Researcher: The target is an AraC family transcriptional regulator from a Chitinophagaceae bacterium, possibly just one domain: MTIQEFKELDRTQQIMKFFSGVEVGKFEQDGILTECKQVDDFFVEYKIKITDYYQLGMECHSDTNLLAKYISPNQHIQSGNTGIR

The starting antibody Fv, numbered sequentially along each chain, is: VH: EVQLVESGGGLVQPGGSLRLSCAASGYTFSFGNMHWVRQAPGKGLEWVGMIIPLDGDTRFNPNFKDRFTISADTSKNTAYLQMNSLRAEDTAVYYCATEDIFRPIVDYWGQGTLVTVSS VL: DIQMTQSPSSLSASVGDRVTITCKSSQSILNDFSGLDLLAWYQQKPGKAPKLLIYWAFVLQSGVPSRFSGSGSGTDFTLTISSLQPEDFATYYCQQGRNPPLTFGQGTKVEIK

Predicted starting complex, target first:
């Protein structure tokens, strides 16, 4: 499916389609967890705030510029709760 | 592959203490929450509590929070269950299990460690 | 707390039978953001850890045979085994993940007839 077709799905369908995708990586910064998956020919990031498990939403990307952060997992210096990756 | 290995179970007298360990591998420890679940002989599953390793915050089944504590050492990829003032009814197999935060679900379980509280 | 009630507590069945287990929650376990029920099903064999079968009420975990299926919404959920196999004799638990404390049904033991 295309990015436009994905954006027209309801949220339940988007979440299910996202989790069928291929894992690119996970990233944490300032208490926000992000999982990135490749869905067909585009990328989707699913974001969650850890303090209350609040789902912040999904973002779709057609380019690969965002993928650099998943190649070298970050260790957070500014976070009060730093995990080792 | 995700692996969880519980240890520290054994025989302990009533009123005693025991610390269980859960060594985790095969995933980024800080991206998974850790749960403790117990099962008394011939009984069902009972949730004990959980820890969020990123901030050290915990959630407990109210029945246990006064006697049990949960901690984690992210440098060792290990969660702990400290059990104090143990009673005969605490005799159970204790499992640790991971939560995939993004779904969320508790998806991978260790094989458990037996705690026997008996005179 | 959200209570989970399974039915039946036990059943006897033969290989090839269709088996249905129900689970009721004391209140809705729907996640408002996703629109998905936070209901999981586990299989446990004697002396073994529980194994995740189904999450979000109906999604099969990777590696789980397609004879397992889940259905239901809101407070009423069903696990179905379409054609029971020898390796399916076990105890099955439902579990809600909506609110701590996480709670399990009391279990349903599926025994050989």
């Amino acid at each position: 499916m295309t990015i436009q077709e994905f954006k027209e799905l309801d949220r339940t369908q988007q979440i299910m389609k996202f989790f069928s995708g291929v894992e690119v990586g996970k990233f944490e910064q300032d208490g926000i967890l992000t999982e990135c998956k490749q869905v067909d020919d585009f990328f989707v990031e699913y974001k969650i705030k850890i303090t209350d498990y609040y789902q912040l939403g999904m973002e779709c990307h057609s380019d690969t510029n965002l993928l650099a952060k998943y190649i070298s997992p970050n260790q957070h210096i500014q976070s009060g709760n730093t995990g080792i990756r | 592959e995700v692996q969880l290995v519980e240890s520290g179970g054994g025989l302990v007298q009533p009123g005693g203490s025991l610390r269980l360990s859960c060594a985790a591998s095969g995933y980024t420890f800080s991206f998974g929450n850790m749960h403790w679940v117990r099962q008394a002989p011939g009984k069902g599953l009972e949730w004990v509590g959980m820890i969020i390793p990123l901030d050290g915050d915990t959630r407990f089944n109210p029945n246990f929070k006064d006697r049990f504590t949960i901690s984690a050492d992210t440098s060792k990829n290990t969660a702990y269950l400290q059990m104090n003032s143990l009673r005969a009814e605490d005799t159970a197999v204790y499992y640790c299990a991971t939560e995939d935060i993004f779904r969320p679900i508790v998806d991978y379980w260790g094989q458990g460690t037996l705690v026997t509280v008996s005179s | 707390d959200i209570q989970m009630t399974q039915s039946p507590s036990s059943l006897s069945a033969s290989v090839g039978d269709r088996v249905t287990i129900t689970c009721k929650s004391s209140q809705s376990i729907l996640n408002d953001f996703s629109g998905l029920d936070l209901l999981a099903w586990y299989q446990q064999k004697p002396g073994k850890a529980p194994k995740l079968l189904i999450y979000w009420a109906f999604v099969l975990q990777s590696g789980v045979p397609s004879r397992f299926s889940g259905s239901g919404s809101g407070t009423d959920f069903t696990l179905t085994i379409s054609s029971l196999q020898p390796e399916d004799f076990a105890t099955y638990y439902c579990q809600q993940g909506r609110n701590p404390p996480l709670t399990f049904g009391q279990g349903t033991k599926v025994e050989i007839k």

Where does it sit?

Modeller: Its heavy-chain loops cover the target's strands around Lys26, Leu33 and Ile48 and the loop carrying Tyr53. Its light-chain loops meet the target's helical stretch from Arg11 to Phe19. All structures and outcomes here come from computation, with no experimental measurement. Residues named without a chain are the target's, and the template is the best design so far.

Researcher: What about heavy-chain F102L with light-chain N31Y? The phenylalanine lies against Phe19, Lys26, Leu33, Glu35, Tyr46 and Ile48, while the asparagine grazes Gln55.

Modeller: Predicted affinity rises, and this mutant becomes the template. The pose shifts, with the leucine keeping Leu33, Glu35, Tyr46 and Ile48 and the tyrosine hydrogen-bonding to Gln55. Either the smaller hydrophobe or the new bond could be responsible.

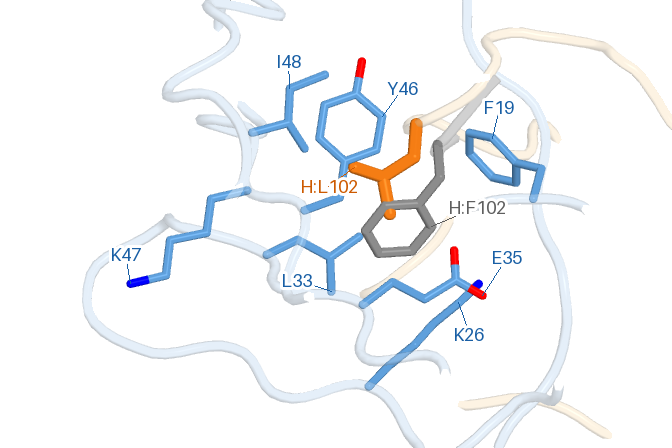
Heavy-chain F102L among Leu33, Glu35, Tyr46 and Ile48, with the old side chain gray, the new one orange and target residues blue. In every panel, a dashed line is a polar contact in that particular model; some don't hold up in repeat predictions, and the text doesn't count them.

Researcher: And light-chain G35V with F58Y? The glycine just reaches Thr12, and the phenylalanine rests on Met16.

Modeller: Predicted affinity falls sharply, and no reliable pose emerges. Valine may strain a loop that needs glycine's flexibility, or the added hydroxyl may suit a greasy contact poorly.

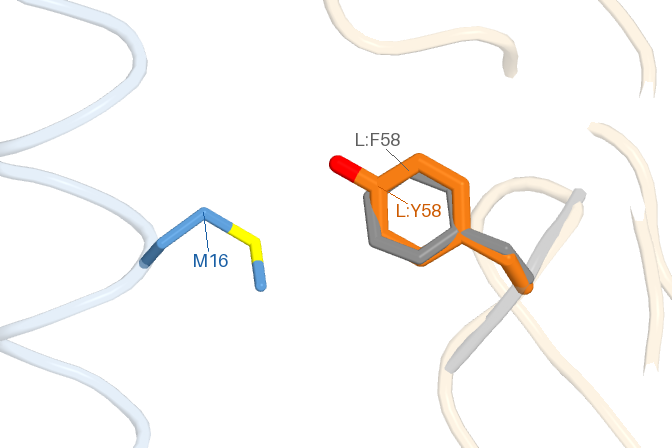
Light-chain F58Y beside Met16, overlaid on the template's pose.

Researcher: Heavy-chain Glu99 packs against Tyr53 and hydrogen-bonds to it. What does E99Q do?

Modeller: It brings a steep fall in predicted affinity, with no dependable placement of the antibody. Glutamine is nearly the same size, so the charge, or the carboxylate's strength as a hydrogen-bond acceptor, probably matters.

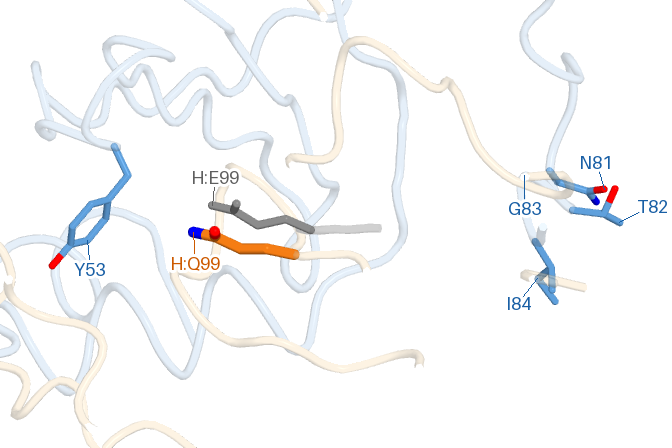
Heavy-chain E99Q near Tyr53 and Ile84.

Researcher: Take heavy-chain F31I and D107E with light-chain F33D. Heavy-chain Phe31 covers Lys26, Phe27, Glu28 and Leu33, and the aspartate has no stable contact. Light-chain Phe33 meets Arg11, Ile15, Tyr46 and Gln55, with a backbone hydrogen bond to Arg11.

Modeller: Predicted affinity falls a long way. In a shifted pose, the isoleucine reaches only Leu33 and Ile77, and neither new acid holds a contact. Losing the broad aromatic surfaces is the likely cost.

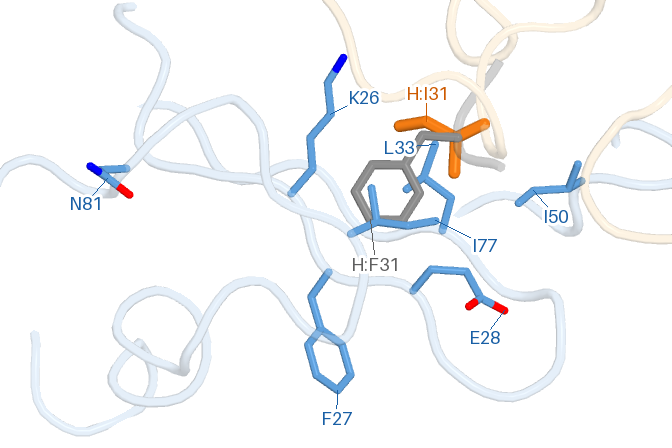
Heavy-chain F31I with Lys26, Phe27, Glu28, Leu33 and Ile77.

Researcher: Suppose heavy-chain E99Q, at the Tyr53 contact, comes with heavy-chain I105R and light-chain G97L, where neither old residue consistently touches the target.

Modeller: Again predicted affinity falls heavily, and the pose is uncertain. E99Q does that alone, so this says little about the other mutations.

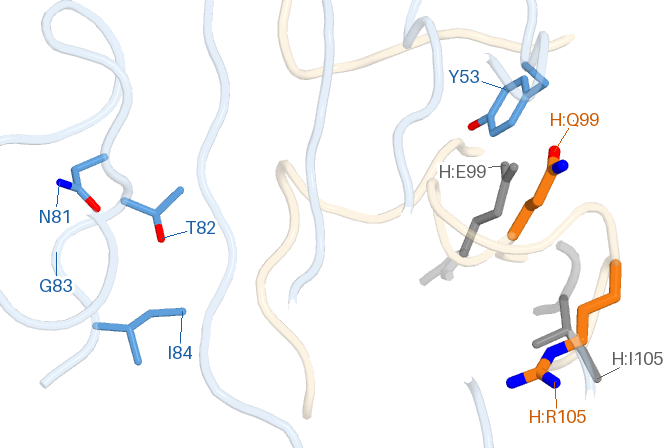
Heavy-chain E99Q and I105R near Tyr53 and Ile84.

Researcher: How about heavy-chain G26I and Y108V with light-chain L102I? None of the old residues has a lasting contact.

Modeller: Predicted affinity falls. The replacements make no lasting contact either, though the pose moves. Contacts don't explain this result, and the effect may come through loop shape.

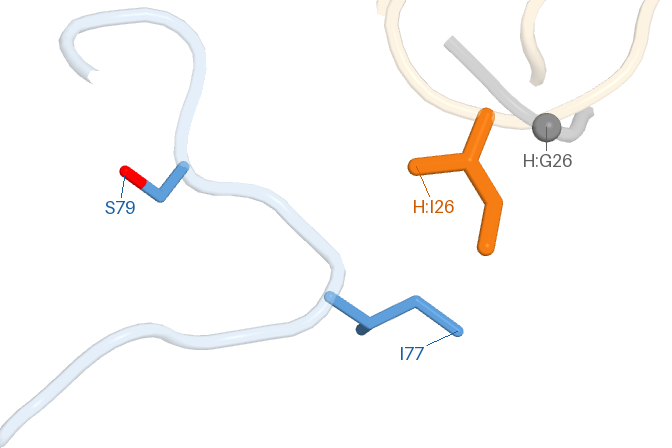
Heavy-chain G26I with Ile77 and Ser79.

Researcher: What happens with heavy-chain R103S and P104R plus light-chain Y31D? The arginine lies on Phe19, the proline on Tyr53, and the tyrosine packs against and hydrogen-bonds to Gln55.

Modeller: Predicted affinity rises, so all three mutations enter the template. The serine touches Phe19 and Ile84, the new arginine keeps Tyr53, and the aspartate keeps the Gln55 bond. As the pose shifts, heavy-chain Asp100 gains a salt bridge with Lys26 and packs against Arg85. A reseated CDR-H3 may explain the gain, but no single mutation can be credited.

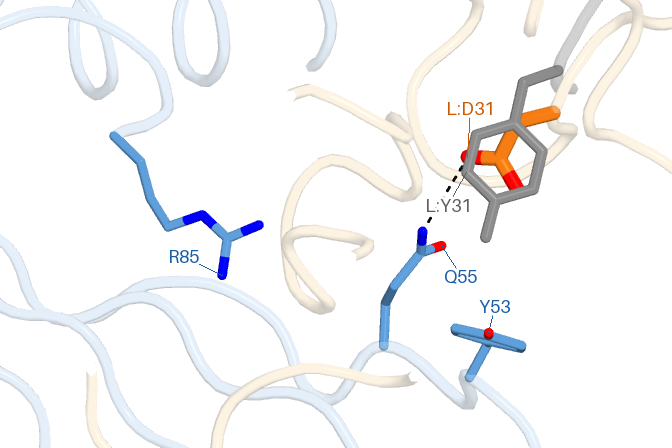
Light-chain Y31D with Tyr53, Gln55 and Arg85.

Researcher: Consider heavy-chain F31N, E99R and D100V. These replace the ring over Lys26 to Glu28, the Tyr53 hydrogen bond and the Lys26 salt bridge.

Modeller: There is a large fall in predicted affinity, and no credible pose. Stripping an aromatic contact and both acids, while adding positive charge near a basic patch, plausibly removes too much.

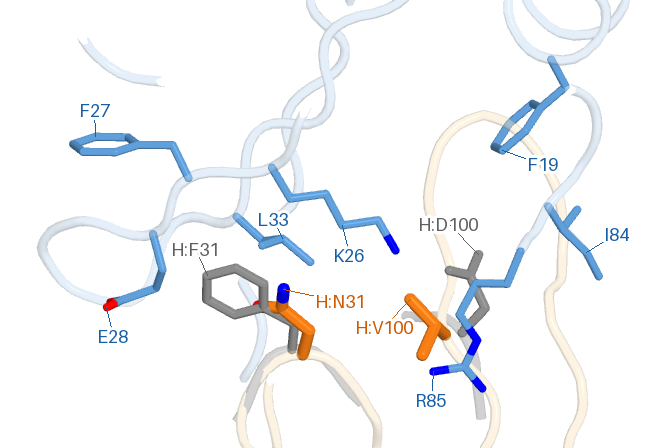
Heavy-chain F31N and D100V near Lys26, Phe27, Glu28 and Arg85, overlaid on the template's pose.

Researcher: And light-chain F33W? The phenylalanine sits against Arg11, Ile15, Tyr46, Gln55 and Gly57.

Modeller: Predicted affinity holds about level, and the template stays. Tryptophan keeps the same partners and the backbone bond to Arg11, while some packing elsewhere slips. The larger ring seems to fit without adding anything.

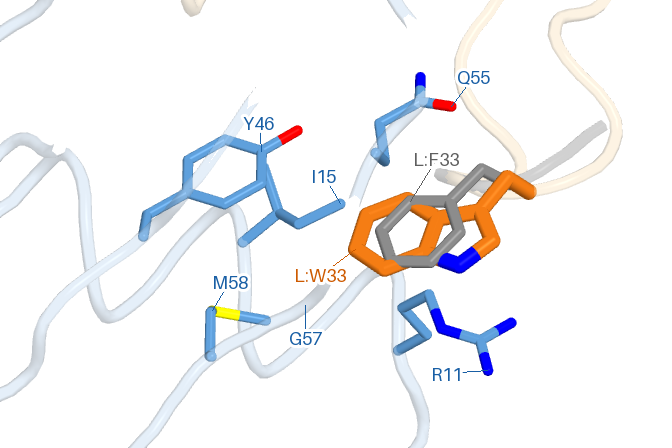
Light-chain F33W among Arg11, Ile15, Tyr46, Gln55 and Gly57.

Researcher: What of heavy-chain D100N with D107G? In this template the aspartates form salt bridges with Lys26 and Arg85 respectively, and both touch Ile84.

Modeller: Predicted affinity falls steeply. The asparagine only brushes Lys26, the glycine holds nothing, and heavy-chain Tyr108 loses its bond to the Arg85 backbone. Those basic target residues appear to need acidic partners.

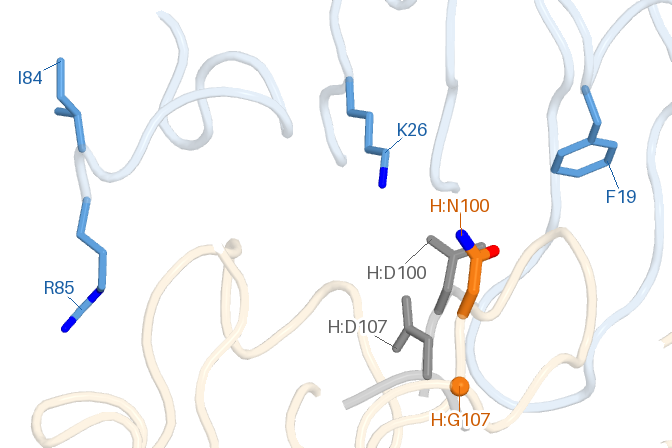
Heavy-chain D100N and D107G with Lys26, Ile84 and Arg85.

Researcher: And heavy-chain D100N alone, at that Lys26 bridge?

Modeller: Predicted affinity falls, though less than with the pair. The bridge disappears, the asparagine merely skims Phe19, and nearby packing on Ile48 and Ile84 is lost. The comparison suggests that each aspartate contributes.

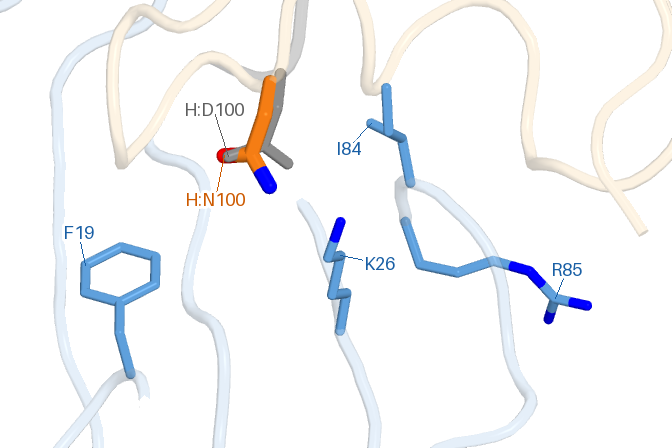
Heavy-chain D100N with Phe19, Lys26, Ile84 and Arg85.

Researcher: Take heavy-chain N33F with light-chain F33D and G35T. The asparagine hydrogen-bonds to Tyr53, the phenylalanine spans Arg11, Ile15 and Tyr46, and the glycine grazes Thr12.

Modeller: This mutant's predicted affinity falls sharply. The new phenylalanine packs on Ile50 and Tyr53, the aspartate forms a salt bridge with Arg11, and the threonine bonds to Thr12. These gains apparently cannot repay the lost aromatic packing and Tyr53 bond.

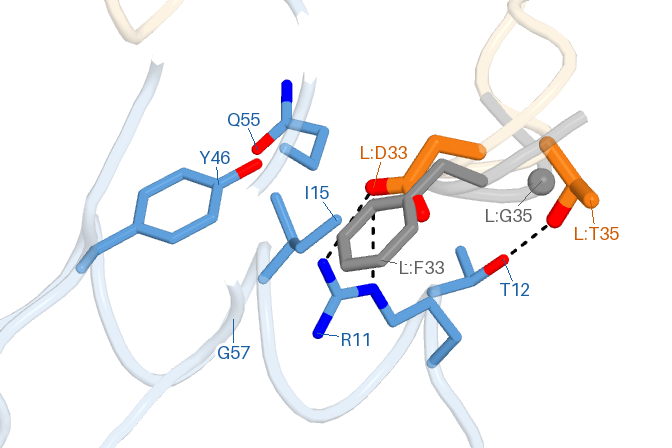
Light-chain F33D and G35T with Arg11, Thr12, Ile15 and Tyr46.

Researcher: Heavy-chain Asp55 has only a glancing contact with Thr51. What does D55T do?

Modeller: Predicted affinity is essentially unchanged, so the template stands. Threonine touches Thr51 just as lightly, suggesting a tolerant edge position.

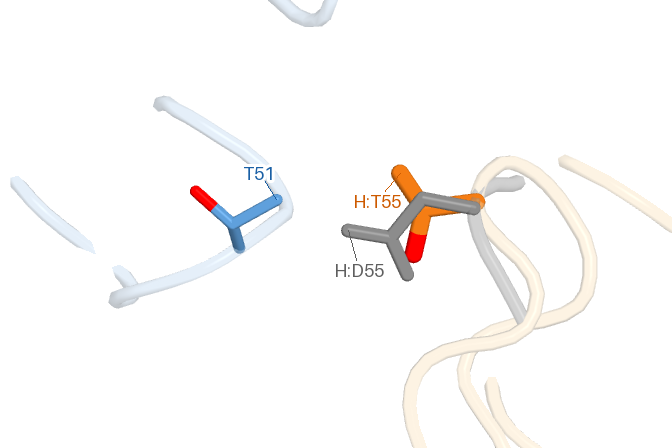
Heavy-chain D55T beside Thr51.

Researcher: And light-chain S34K? The serine makes a backbone hydrogen bond with Thr12.

Modeller: Predicted affinity rises, giving a new template. Lysine keeps that bond, packs on Ile15 and Tyr46, and hydrogen-bonds to Tyr46 and Gln55. Its long carbon chain and polar tip seem to suit this mixed surface, outweighing light-chain Phe33's loss of Ile15 and of its Arg11 bond.

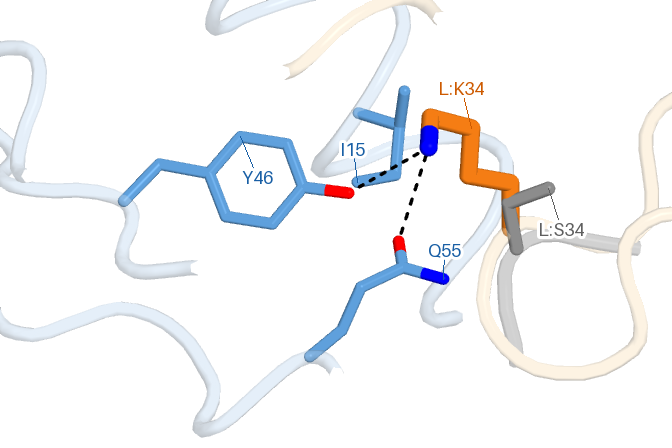
Light-chain S34K with Ile15, Tyr46 and Gln55.

Researcher: How do heavy-chain L54V and S103L fare with light-chain D31G? The leucine touches Glu28 and Ile50, the serine Phe19 and Ile84, and the aspartate bonds to Gln55.

Modeller: Predicted affinity falls markedly. Valine keeps both partners, but the new leucine loses Ile84 and the glycine loses Gln55. The Lys26 bridge and heavy-chain Asn33's bond to Tyr53 also go, so a disrupted polar network is a plausible cause.

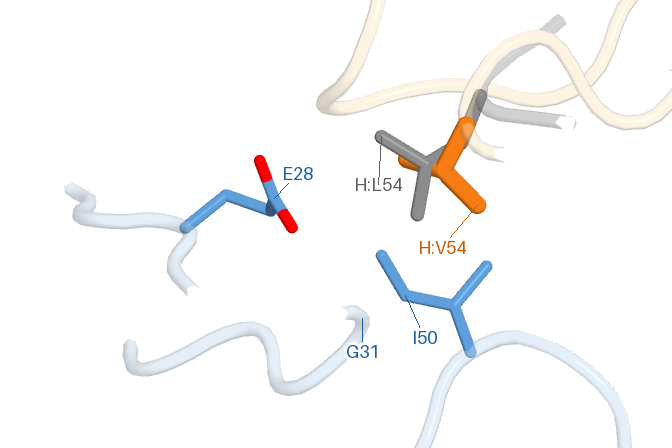
Heavy-chain L54V with Glu28, Gly31 and Ile50.

Researcher: What about heavy-chain D100I? The aspartate bridges to Lys26 and packs on Arg85, with the like charge of Glu35 nearby.

Modeller: A fall in predicted affinity follows. Isoleucine scarcely reaches Lys26, and the pose shifts. As with asparagine, losing the bridge seems to cost more than any relief from repulsion saves.

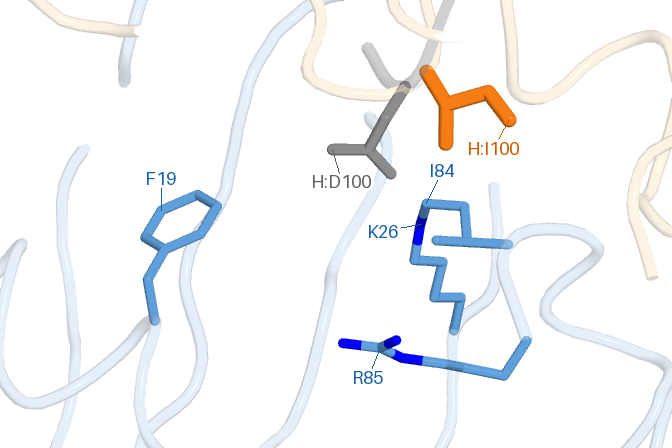
Heavy-chain D100I with Phe19, Lys26, Ile84 and Arg85.

Researcher: And heavy-chain R104N with light-chain K34T? The arginine lies against Tyr53, and the lysine engages Thr12, Ile15, Tyr46 and Gln55.

Modeller: Predicted affinity falls substantially. Asparagine hardly meets Tyr53, and threonine keeps Thr12 and Ile15 but loses Tyr46 and Gln55. Both replacements look too short, though their effects cannot be separated.

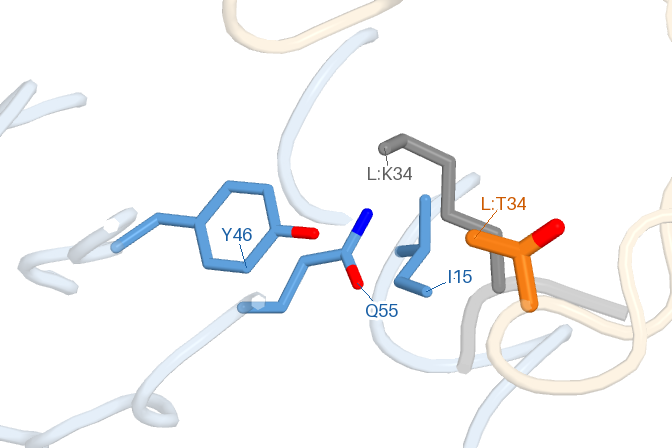
Light-chain K34T with Ile15, Tyr46 and Gln55.

Researcher: Consider heavy-chain F31N with light-chain D31S and L36S. The phenylalanine covers Lys26 to Glu28 and Leu33, the aspartate bonds to Gln55, and the leucine rests on Thr12 and Met16.

Modeller: Predicted affinity falls sharply, with no trustworthy pose. Small polar side chains probably cannot replace the hydrophobic packing on both flanks.

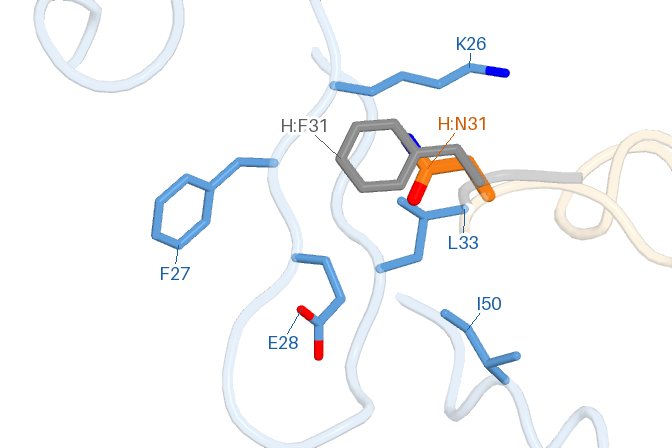
Heavy-chain F31N with Lys26, Phe27, Glu28 and Leu33, overlaid on the template's pose.

Researcher: Which design is best overall?

Modeller: The one carrying heavy-chain F102L, R103S and P104R with light-chain N31D and S34K. Its predicted affinity is far above the start's, and its interface is confidently modelled. Its sequence is: VH: EVQLVESGGGLVQPGGSLRLSCAASGYTFSFGNMHWVRQAPGKGLEWVGMIIPLDGDTRFNPNFKDRFTISADTSKNTAYLQMNSLRAEDTAVYYCATEDILSRIVDYWGQGTLVTVSS VL: DIQMTQSPSSLSASVGDRVTITCKSSQSILDDFKGLDLLAWYQQKPGKAPKLLIYWAFVLQSGVPSRFSGSGSGTDFTLTISSLQPEDFATYYCQQGRNPPLTFGQGTKVEIK

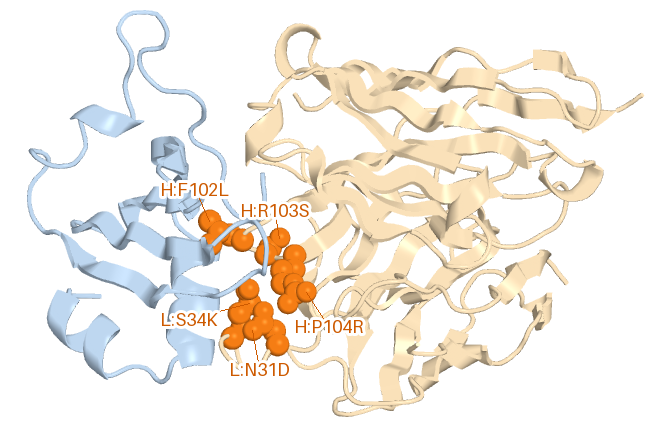
The whole final complex, with the target pale blue, the binder pale orange and side chains that differ from the start as orange spheres.

Researcher: So what does this target want?

Modeller: The predictions favor a CDR-H3 that combines acids with hydrophobes. Heavy-chain Glu99 bonds to Tyr53, heavy-chain Asp100 and Asp107 pair with Lys26 and Arg85, and heavy-chain Ile101 and Leu102 cover Leu33 and Ile48. They also favor a long side chain with a polar tip at light-chain 34, reaching Tyr46 and Gln55.

With less certainty, since the evidence comes mostly from combined mutations, they favor aromatic rings at heavy-chain 31 and light-chain 33, a hydrogen-bonding partner for Gln55 at light-chain 31, and hydrophobic cover over Met16. Avoid neutralizing the CDR-H3 acids, shortening light-chain Lys34, or trading those rings for small polar residues, even where a new salt bridge appears.